# Mutations in an antibody Fv modelled against a Planctomycetia acylphosphatase

## The starting design

The starting design is a 230-residue antibody Fv that sits, in the model, against helix and strand residues of an acylphosphatase from Planctomycetia. All structures and outcomes described here are computational predictions, untested by experiment.

Target sequence: MNMSEKIRVKAIYNGTVQGVGFRATTAMLAENAGVTGTVRNLPDGSVELVAEGWPGDVDAYLDRIAEQLRHRIDTVDLRRGPATDEFDRFRIAY

Starting design: VH: QVQLVQSGAEVQKPGASVKVSCKASGYTFTYYEINWVRQATGQGLEWMGWMIFVISLPGYAQKFQGRVTLTRNTSISTAYMELTSLRSEDTAVYYCATIELTEENPHKYFQYWGQGTLVTVSS VL: DIQLTQSPSSLSASVGDSVTITCRASQGINNELAWYQQRPGKVPEVLIYAASTLQSGVPSRFSGSGSGTDFTLTISSLQPEDVATYYCQKLNNIPYTFGQGTRLEIK

A model of the two together, with the target as the first chain:
């Protein structure tokens, strides 16, 4: 097991999540949040978020997303793993 | 190594409410889905609802919509299930159970279960 | 909502027998089905997930198969400790509905 404290979270948001500023809001919330990663629309109408960082930073980031966008989210599929360090910043992906 | 410890048995009257707690230990609990299941004596398992613990996002079975509320307190790693407008048919053992999702094992199943909390509703 | 129907509702078998329990979903759920054992007086425990993957620590006499709508739990060489009620559960999306259960007894 890697004893690194950094984590990776992959979240698939379902609901009224495309075409409503969801990706832009999640990218704005990532500024100065200590997270790297991506957010993108998926063909099935969902939004995929990948976030990496220290557990406390990722927790806080996800909590802020829920606070601001809960009214648009019907469900989320959330998965955790070790950070891959593949991202140098947070970006909207297409 | 997640351990789930639930609050003790409750006796309630019809029309009252009950709030059952489920306390977790372990540093990775934040990324678990917490599910609530009940089982009346001699009956099957009935899924009531779930919550993504870290973001406090609940979902409810249609049967319980409007009567059940799922909440949590992250600082003490505790989830709560509150059931209102109790009836005698709500007499059951109530379980919390967890789904641990990782990239290595993305499949869902209820891996850890609390010990159960008996709620008895009688006049 | 997708319903799960288990068959049989109960069965009685002898030590050493092979028994089969089926679970049918009213709509397709791919392989997103789990099987649980609940021994008398105990909490449920997972046996099988993803239709056919055996949970760590579960004896190899338990096996699962199926996909889509039709699923099977098989217990080969039944042991006395296998007296329990067995439940299937779908996990493709919420609600995470359980089958009604199958009670297994040893004669």
């Amino acid at each position: 097991m890697n004893m690194s404290e950094k984590i990776r979270v992959k979240a698939i948001y379902n609901g009224t999540v495309q075409g409503v500023g969801f990706r832009a809001t999640t990218a704005m919330l990532a500024e100065n949040a200590g997270v790297t990663g991506t957010v993108r629309n998926l063909p099935d109408g969902s939004v995929e978020l990948v976030a990496e960082g220290w557990p406390g930073d990722v927790d806080a980031y996800l909590d802020r997303i829920a606070e601001q966008l809960r009214h648009r989210i019907d469900t989320v599929d959330l998965r955790r793993g070790p950070a891959t360090d593949e991202f140098d910043r947070f970006r909207i992906a297409y | 190594q997640v351990q789930l410890v639930q609050s003790g048995a409750e006796v309630q009257k019809p029309g009252a409410s009950v709030k059952v707690s489920c306390k977790a230990s372990g540093y990775t609990f934040t990324y678990y889905e917490i599910n609530w299941v009940r089982q009346a004596t001699g009956q099957g398992l009935e899924w009531m609802g779930w919550m993504i613990f870290v973001i406090s996002l609940p979902g409810y079975a249609q049967k319980f919509q409007g009567r059940v509320t799922l909440t949590r307190n992250t600082s003490i790693s505790t989830a709560y299930m509150e059931l209102t407008s109790l009836r005698s048919e709500d007499t059951a053992v109530y379980y919390c159970a967890t789904i641990e999702l990782t990239e290595e094992n993305p499949h869902k199943y209820f891996q850890y279960w609390g010990q159960g909390t008996l709620v008895t509703v009688s006049s | 909502d997708i319903q799960l129907t288990q068959s049989p509702s109960s069965l009685s078998a002898s030590v050493g027998d092979s028994v089969t329990i089926t679970c049918r979903a009213s709509q397709g759920i791919n392989n997103e089905l789990a099987w649980y054992q609940q021994r008398p007086g105990k909490v449920p425990e997972v046996l099988i997930y993803a239709a056919s993957t055996l949970q760590s620590g579960v004896p190899s006499r338990f096996s699962g198969s199926g996909s889509g709508t039709d699923f099977t739990l098989t217990i080969s060489s039944l042991q006395p400790e296998d007296v329990a009620t067995y439940y299937c559960q779908k996990l493709n999306n919420i609600p995470y509905t359980f089958g009604q259960g199958t009670r297994l007894e040893i004669k």

Numbering is sequential along each chain, and binder residues are marked VH or VL.

In CDR-H1, VH Thr30 rests on target Asp59, while VH Tyr31 hydrogen bonds to that aspartate and packs against target Ile7, Val9 and Arg80. In CDR-H2, VH Ile52, Val54, Ile55 and Leu57 cover a largely nonpolar patch including target Leu62, Ala66 and Val76. In CDR-H3, VH Leu101, Glu103 and Pro106 make backbone hydrogen bonds with the target strand at Arg79 and Arg80. Salt bridges join VH Glu103 to target Arg8 and framework VH Arg72 to target Asp63.

Each candidate is made from, and compared with, the best design so far, called the reference.

## VH threonine 102 to tryptophan

VH Thr102, in CDR-H3, only grazes target Arg80. With tryptophan here, computed binding goes down, and the starting design remains the reference. The model cannot place this candidate with confidence. A bulky ring may be hard to accommodate between two residues that pair with the target backbone.

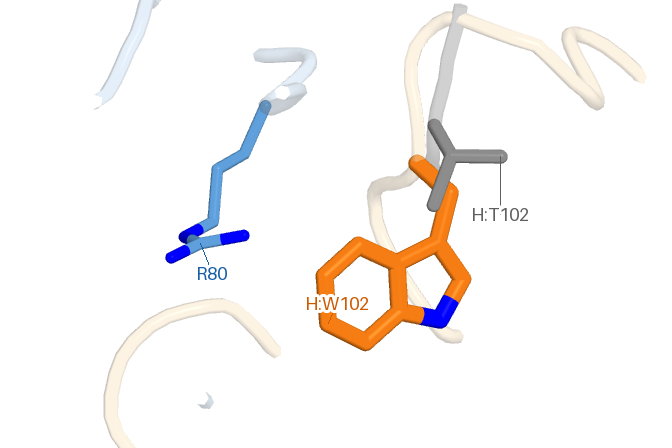
VH threonine 102 to tryptophan beside target Arg80, with the old side chain gray, the new one orange and target residues blue. In every panel, a dashed line is a polar contact in that particular model; the text goes by what most predictions agree on, which may be fewer bonds.

## VH leucine 57 to tryptophan and VH glutamate 103 to leucine

VH Leu57 lies against target Thr75 and Val76. VH Glu103 has its salt bridge to target Arg8 and a backbone hydrogen bond to Arg80. Mutating both brings a large predicted gain, and this candidate becomes the reference.

VH Trp57 spans target Ala66, Arg70, Ile73 and Val76. VH Leu103 keeps the backbone bond and lies against target Arg8, Lys10, Arg79, Arg80 and Gly81. Arginine and lysine have long hydrocarbon stems, which can form a nonpolar bed for leucine. Elsewhere, VH Tyr31 adds packing on target Asp59, and VH Arg72 loses its salt bridge. Broader packing plausibly outweighs the lost charge pairs, but this comparison cannot apportion credit between the mutations.

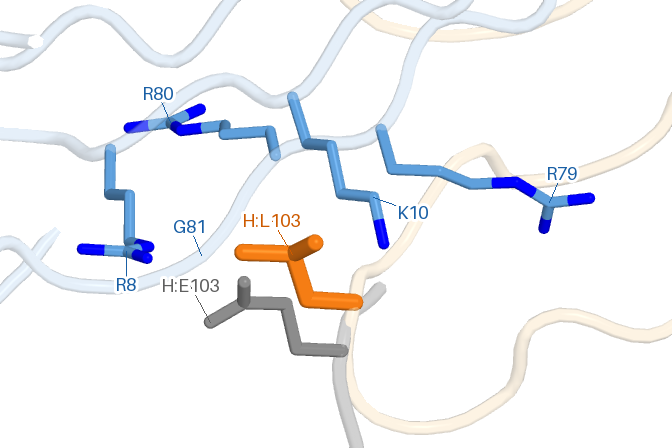
VH glutamate 103 to leucine, with target Arg8, Lys10, Arg79, Arg80 and Gly81.

## VH threonine 102 to aspartate

VH Thr102 now brushes target Arg79 and Arg80. Aspartate leaves computed binding essentially unchanged and is not kept. Its contact is equally marginal, although VH Phe29 comes to rest on target Arg80. Placing an acid near arginines appears to achieve little when no salt bridge forms.

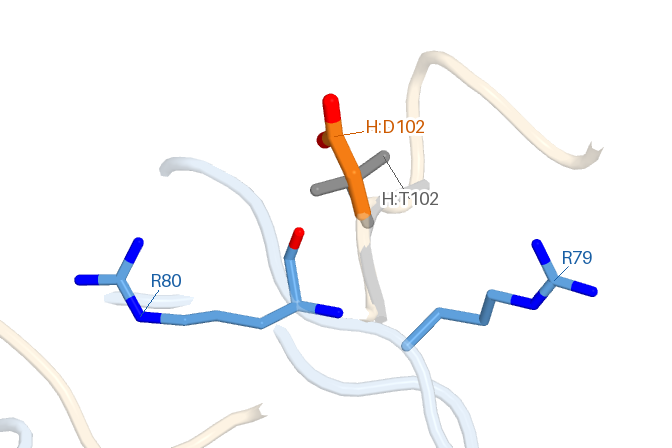
VH threonine 102 to aspartate, near target Arg79 and Arg80.

## VH phenylalanine 29 to glutamine

In the reference, VH Phe29 of CDR-H1 has no consistent contact with the target. Glutamine is favored by the calculation and is carried forward. VH Gln29 packs on target Arg80, while VH Ile55 trades target Ala66 for Leu78. A flexible polar side chain may suit the arginine's surroundings, though the CDR-H2 adjustment could also contribute.

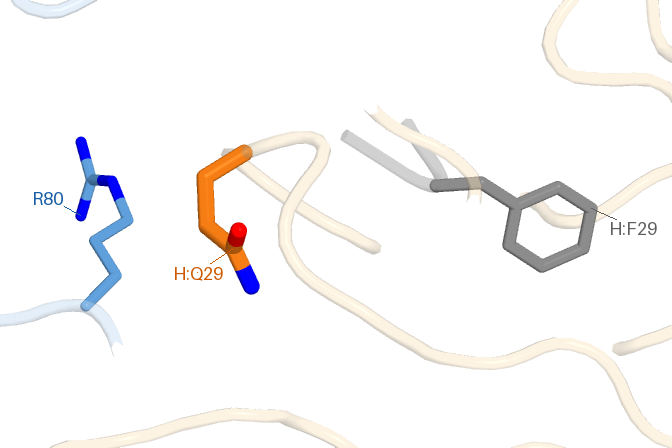
VH phenylalanine 29 to glutamine at target Arg80, with the old binder superimposed on the new pose.

## VH leucine 103 to tryptophan

VH Leu103 nestles against target Arg8, Lys10 and Arg79 through Gly81. Enlarging it to tryptophan gives a predicted loss, so leucine stays. The ring touches the same residues and the backbone bond survives, leaving the loss unexplained by contacts. The rigid indole may simply fit less well.

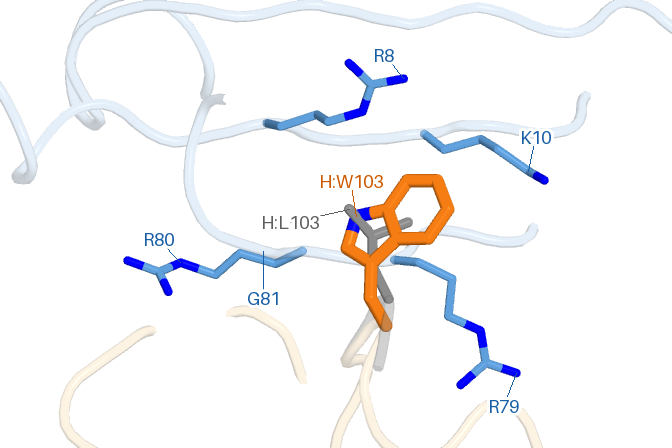
VH leucine 103 to tryptophan, among target Arg8, Lys10, Arg79, Arg80 and Gly81.

## VH tyrosine 31 to valine and VH proline 106 to tyrosine

VH Tyr31 packs on target Ile7, Val9, Asp59, Leu62, Leu78 and Arg80 and hydrogen bonds to Asp59. VH Pro106 makes a backbone hydrogen bond to target Arg79. Computed binding falls sharply for the pair, and neither is kept. No reliable pose emerges. Valine lacks tyrosine's reach and hydroxyl, and removing proline may loosen CDR-H3; either could be responsible.

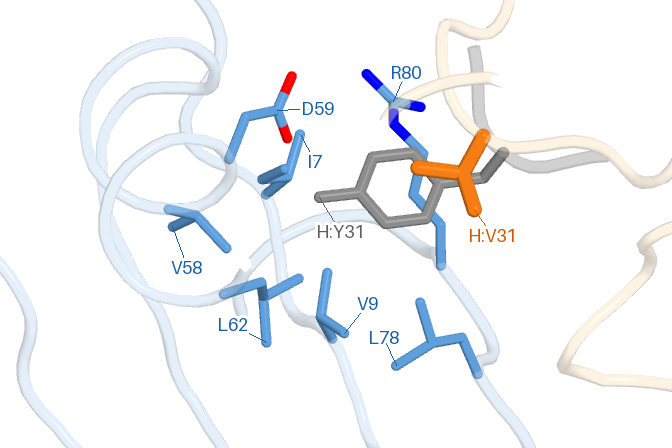
VH tyrosine 31 to valine, with the variant overlaid on the earlier design's pose near target Ile7, Val9, Asp59, Leu62, Leu78 and Arg80.

## VH leucine 103 to glutamate

This mutation restores the starting residue where VH Leu103 covers target Arg8, Lys10 and Arg79 through Gly81. It is disfavored by the calculation, and the reference stands.

The salt bridge to target Arg8 returns and the backbone bond holds, but packing shrinks to Arg79 alone. VH Ile55 also leaves target Leu78, and VH Lys108 loses a salt bridge to target Asp77. This isolates a benefit of leucine, probably because its packing is worth more than a charge pair competing with water.

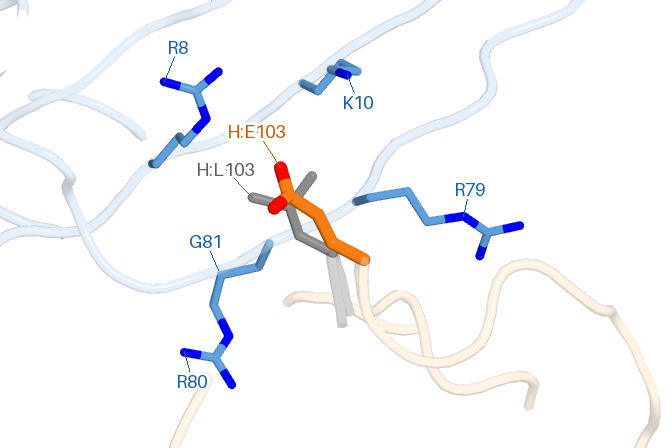
VH leucine 103 to glutamate, alongside target Arg8, Lys10, Arg79, Arg80 and Gly81.

## VH threonine 102 to tyrosine

VH Thr102 sits at the fringe of target Arg79 and Arg80. Tyrosine lowers computed binding and is set aside. It hardly reaches the arginines either, and VH Ile55 loses contact with target Leu78. As with tryptophan, aromatic bulk here seems to disturb the fit without adding useful packing.

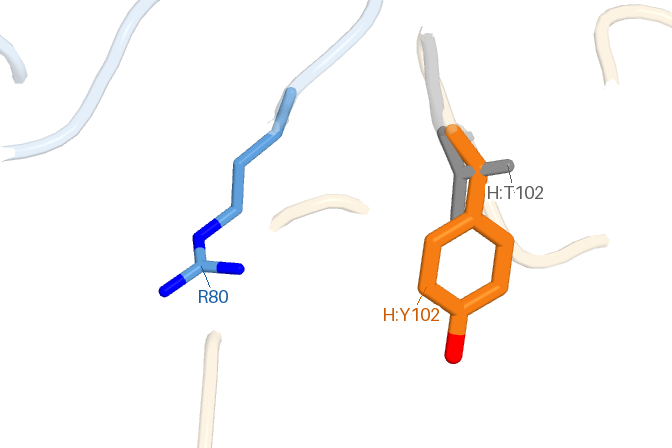
VH threonine 102 to tyrosine, next to target Arg80.

## VH tyrosine 31 to lysine and VH leucine 101 to glutamine

VH Tyr31 occupies the site around target Val9, Leu62 and Leu78 and bonds to Asp59. VH Leu101 packs on target Leu78 and pairs with the Arg80 backbone. A large predicted loss follows, leaving the reference unchanged. The complex has no trustworthy pose. Both mutations bring polar groups to largely nonpolar contacts, a likely cost that cannot be assigned to either alone.

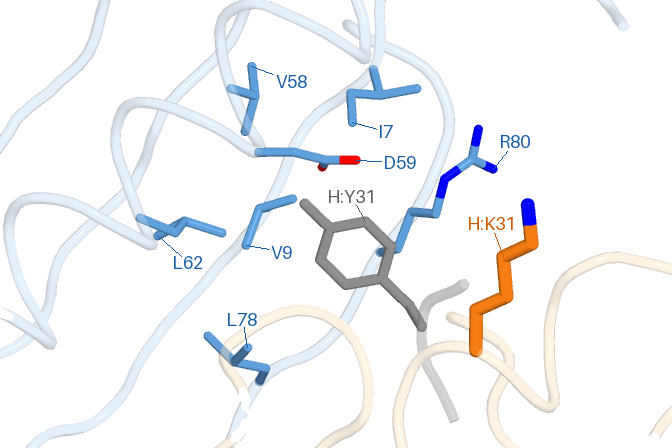
VH tyrosine 31 to lysine, with the variant placed on the earlier design's pose beside target Ile7, Val9, Asp59, Leu62, Leu78 and Arg80.

## VL isoleucine 94 to leucine

VL Ile94, in CDR-L3, makes no lasting contact with the target. Computed binding is about level with leucine, and isoleucine is retained. VL Leu94 just skims target Thr75, and VH Ile52 picks up target Leu78. A conservative exchange at the periphery probably alters too little to matter.

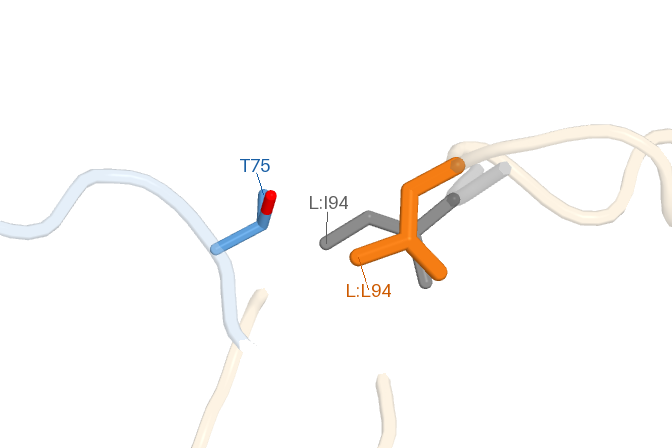
VL isoleucine 94 to leucine, near target Thr75.

## VH proline 106 to tryptophan

VH Pro106 hydrogen bonds through its backbone to target Arg79. The calculation strongly disfavors tryptophan, so proline remains. The bond persists, and the contacts reveal no cause. Proline restricts backbone rotation and may help hold CDR-H3 in a shape that suits the target strand.

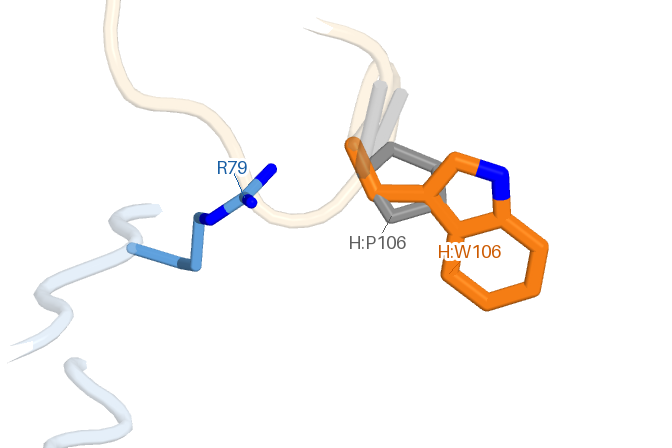
VH proline 106 to tryptophan, at target Arg79.

## VH tryptophan 50 to asparagine

VH Trp50, in CDR-H2, makes only glancing contact with target Val76. With asparagine, computed binding goes up substantially, and this candidate is the new reference. VH Asn50 has no stable target contact, so direct interactions do not account for the gain. Removing a large ring may let the neighboring loops settle more comfortably.

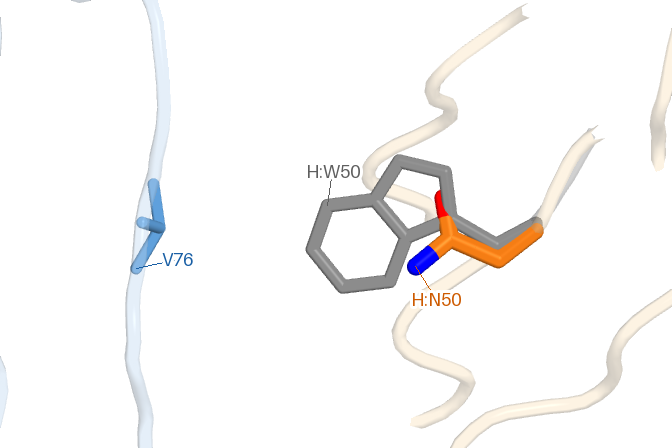
VH tryptophan 50 to asparagine, near target Val76.

## VH leucine 103 to alanine

VH Leu103 still rests on target Arg8, Lys10 and Arg79 through Gly81. Trimming it to alanine causes a large predicted loss and is not adopted. The model finds no dependable pose. A methyl group is presumably too short to cover the surface that leucine does.

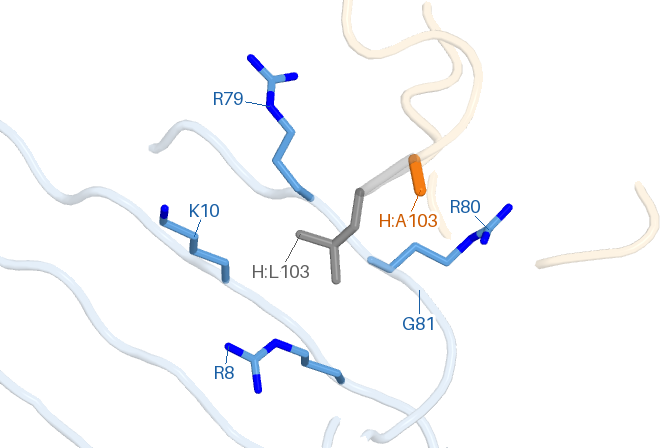
VH leucine 103 to alanine, with target Arg8, Lys10, Arg79, Arg80 and Gly81.

## VH leucine 103 to glutamate, alongside VH Asn50

Glutamate again replaces the leucine lying over target Arg8, Lys10 and Arg79 through Gly81, now in the reference carrying VH Asn50. Computed binding goes down steeply, and leucine is kept. VH Glu103 forms the salt bridge to target Arg8 and retains the backbone bond, but packs only on Arg79. In both backgrounds, charge complementarity appears a poor substitute for nonpolar coverage.

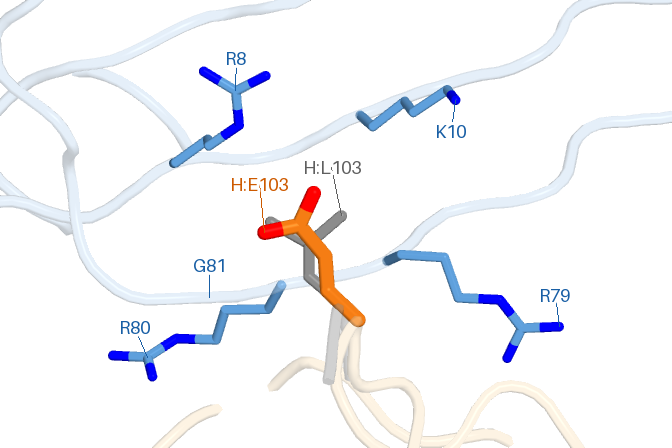
VH leucine 103 to glutamate, facing target Arg8, Lys10, Arg79, Arg80 and Gly81.

## VH isoleucine 52 to tryptophan

VH Ile52, in CDR-H2, packs against target Val76 and Leu78. Tryptophan is heavily disfavored by the calculation, and the reference holds.

VH Trp52 hydrogen bonds to the target Val76 backbone and packs on Asp77 and Leu78. VH Ile55 gains target Asp63, and VL Ile94 gains target Thr75. However, VH Leu101 shifts from target Leu78 to Arg79 and loses its backbone bond to Arg80, while VH Leu103 leaves target Lys10. The ring seems to win local contacts at the cost of displacing CDR-H3.

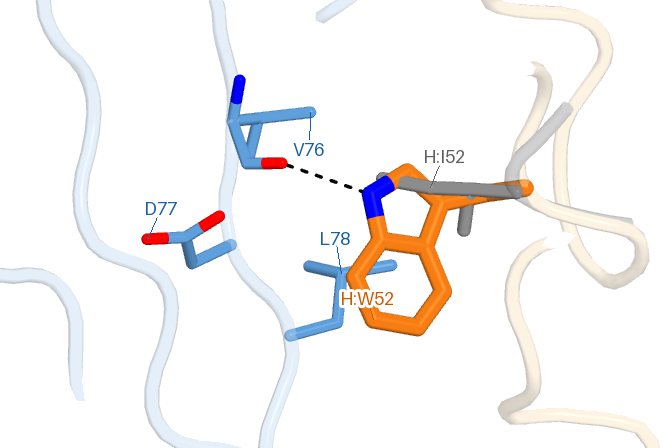
VH isoleucine 52 to tryptophan, against target Val76, Asp77 and Leu78.

## VH leucine 101 to tyrosine

VH Leu101 combines packing on target Leu78 with a backbone hydrogen bond to Arg80. Tyrosine produces a large predicted loss and is not carried forward. It still touches target Leu78, but the backbone bond disappears. VH Tyr31 also loses target Ile7, while VH Ile55 gains target Val76. The larger side chain may push the paired backbones apart.

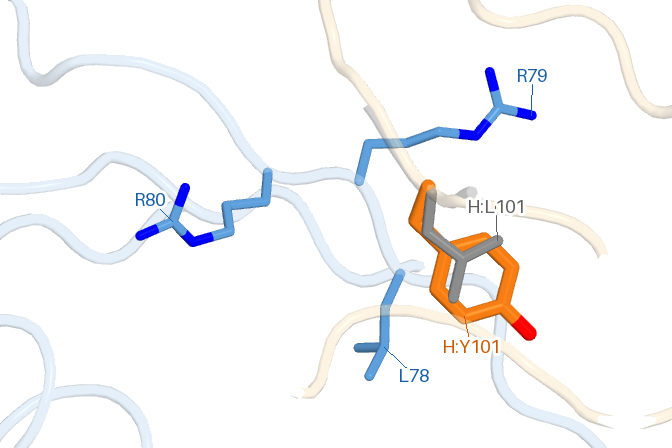
VH leucine 101 to tyrosine, with target Leu78, Arg79 and Arg80.

## VH tyrosine 31 to phenylalanine

This mutation removes just the hydroxyl from VH Tyr31, which bonds to target Asp59 and packs among Ile7, Val9, Leu62, Leu78 and Arg80. Computed binding goes down, so tyrosine stays. VH Phe31 keeps target Val9, Leu62, Leu78 and Arg80 but loses Ile7 and Asp59. VH Thr30 now hydrogen bonds to that aspartate, apparently without making up for the missing hydroxyl.

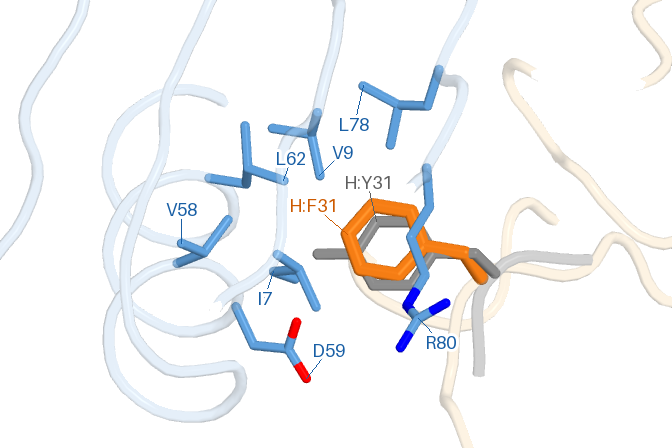
VH tyrosine 31 to phenylalanine, amid target Ile7, Val9, Asp59, Leu62, Leu78 and Arg80.

## VH tyrosine 31 to glycine

Glycine removes the whole side chain that links VH position 31 to target Ile7, Val9, Asp59, Leu62, Leu78 and Arg80. The predicted loss is large, and the reference is unchanged. Only a faint contact with target Arg80 remains. Set beside the milder phenylalanine result, this suggests that the ring contributes as well as the hydroxyl.

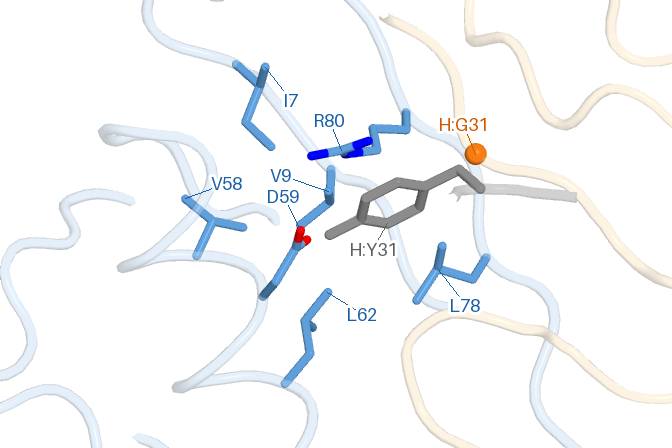
VH tyrosine 31 to glycine, among target Ile7, Val9, Asp59, Leu62, Leu78 and Arg80.

## The final design

The best design carries VH Gln29, Asn50, Trp57 and Leu103, with VL unchanged. Its computed binding is far above that of the starting design, and its interface is modelled with confidence.

Final design: VH: QVQLVQSGAEVQKPGASVKVSCKASGYTQTYYEINWVRQATGQGLEWMGNMIFVISWPGYAQKFQGRVTLTRNTSISTAYMELTSLRSEDTAVYYCATIELTLENPHKYFQYWGQGTLVTVSS VL: DIQLTQSPSSLSASVGDSVTITCRASQGINNELAWYQQRPGKVPEVLIYAASTLQSGVPSRFSGSGSGTDFTLTISSLQPEDVATYYCQKLNNIPYTFGQGTRLEIK

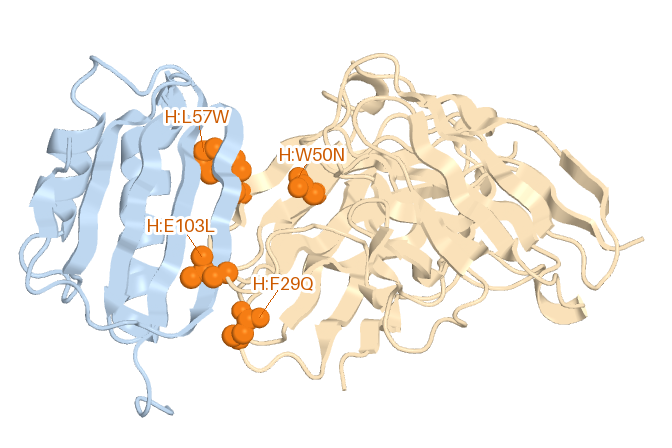
The whole final complex, with the target pale blue, the binder pale orange and side chains that differ from the start as orange spheres.

## What the predictions favor against this target

The predictions favor an interface carried by the three VH loops. VH position 31 calls for tyrosine, with its ring among target Ile7, Val9, Leu62 and Leu78 and its hydroxyl bonded to Asp59. Glutamine at VH 29 adds contact with target Arg80.

In CDR-H2, aliphatic VH Ile52 and Ile55 cover target Leu62, Val76 and Leu78. VH Trp57 extends this patch to target Ala66, Arg70 and Ile73, though its benefit is never tested alone. At VH 50, asparagine is much preferred to tryptophan, probably for indirect reasons.

In CDR-H3, the calculation favors leucines at VH 101 and 103, both pairing with the target Arg80 backbone, and proline at VH 106. Despite the basic target residues around VH 103, a medium-sized nonpolar side chain does better there than glutamate, alanine or tryptophan. VH Lys108 forms a salt bridge with target Asp77 but also lies close to the like-charged Arg79, and its value is untested.

The predictions argue against stripping the ring or hydroxyl from VH Tyr31, against adding aromatic bulk at VH 52, 101, 102, 103 or 106, and against gaining contacts at the expense of backbone pairing with the target strand.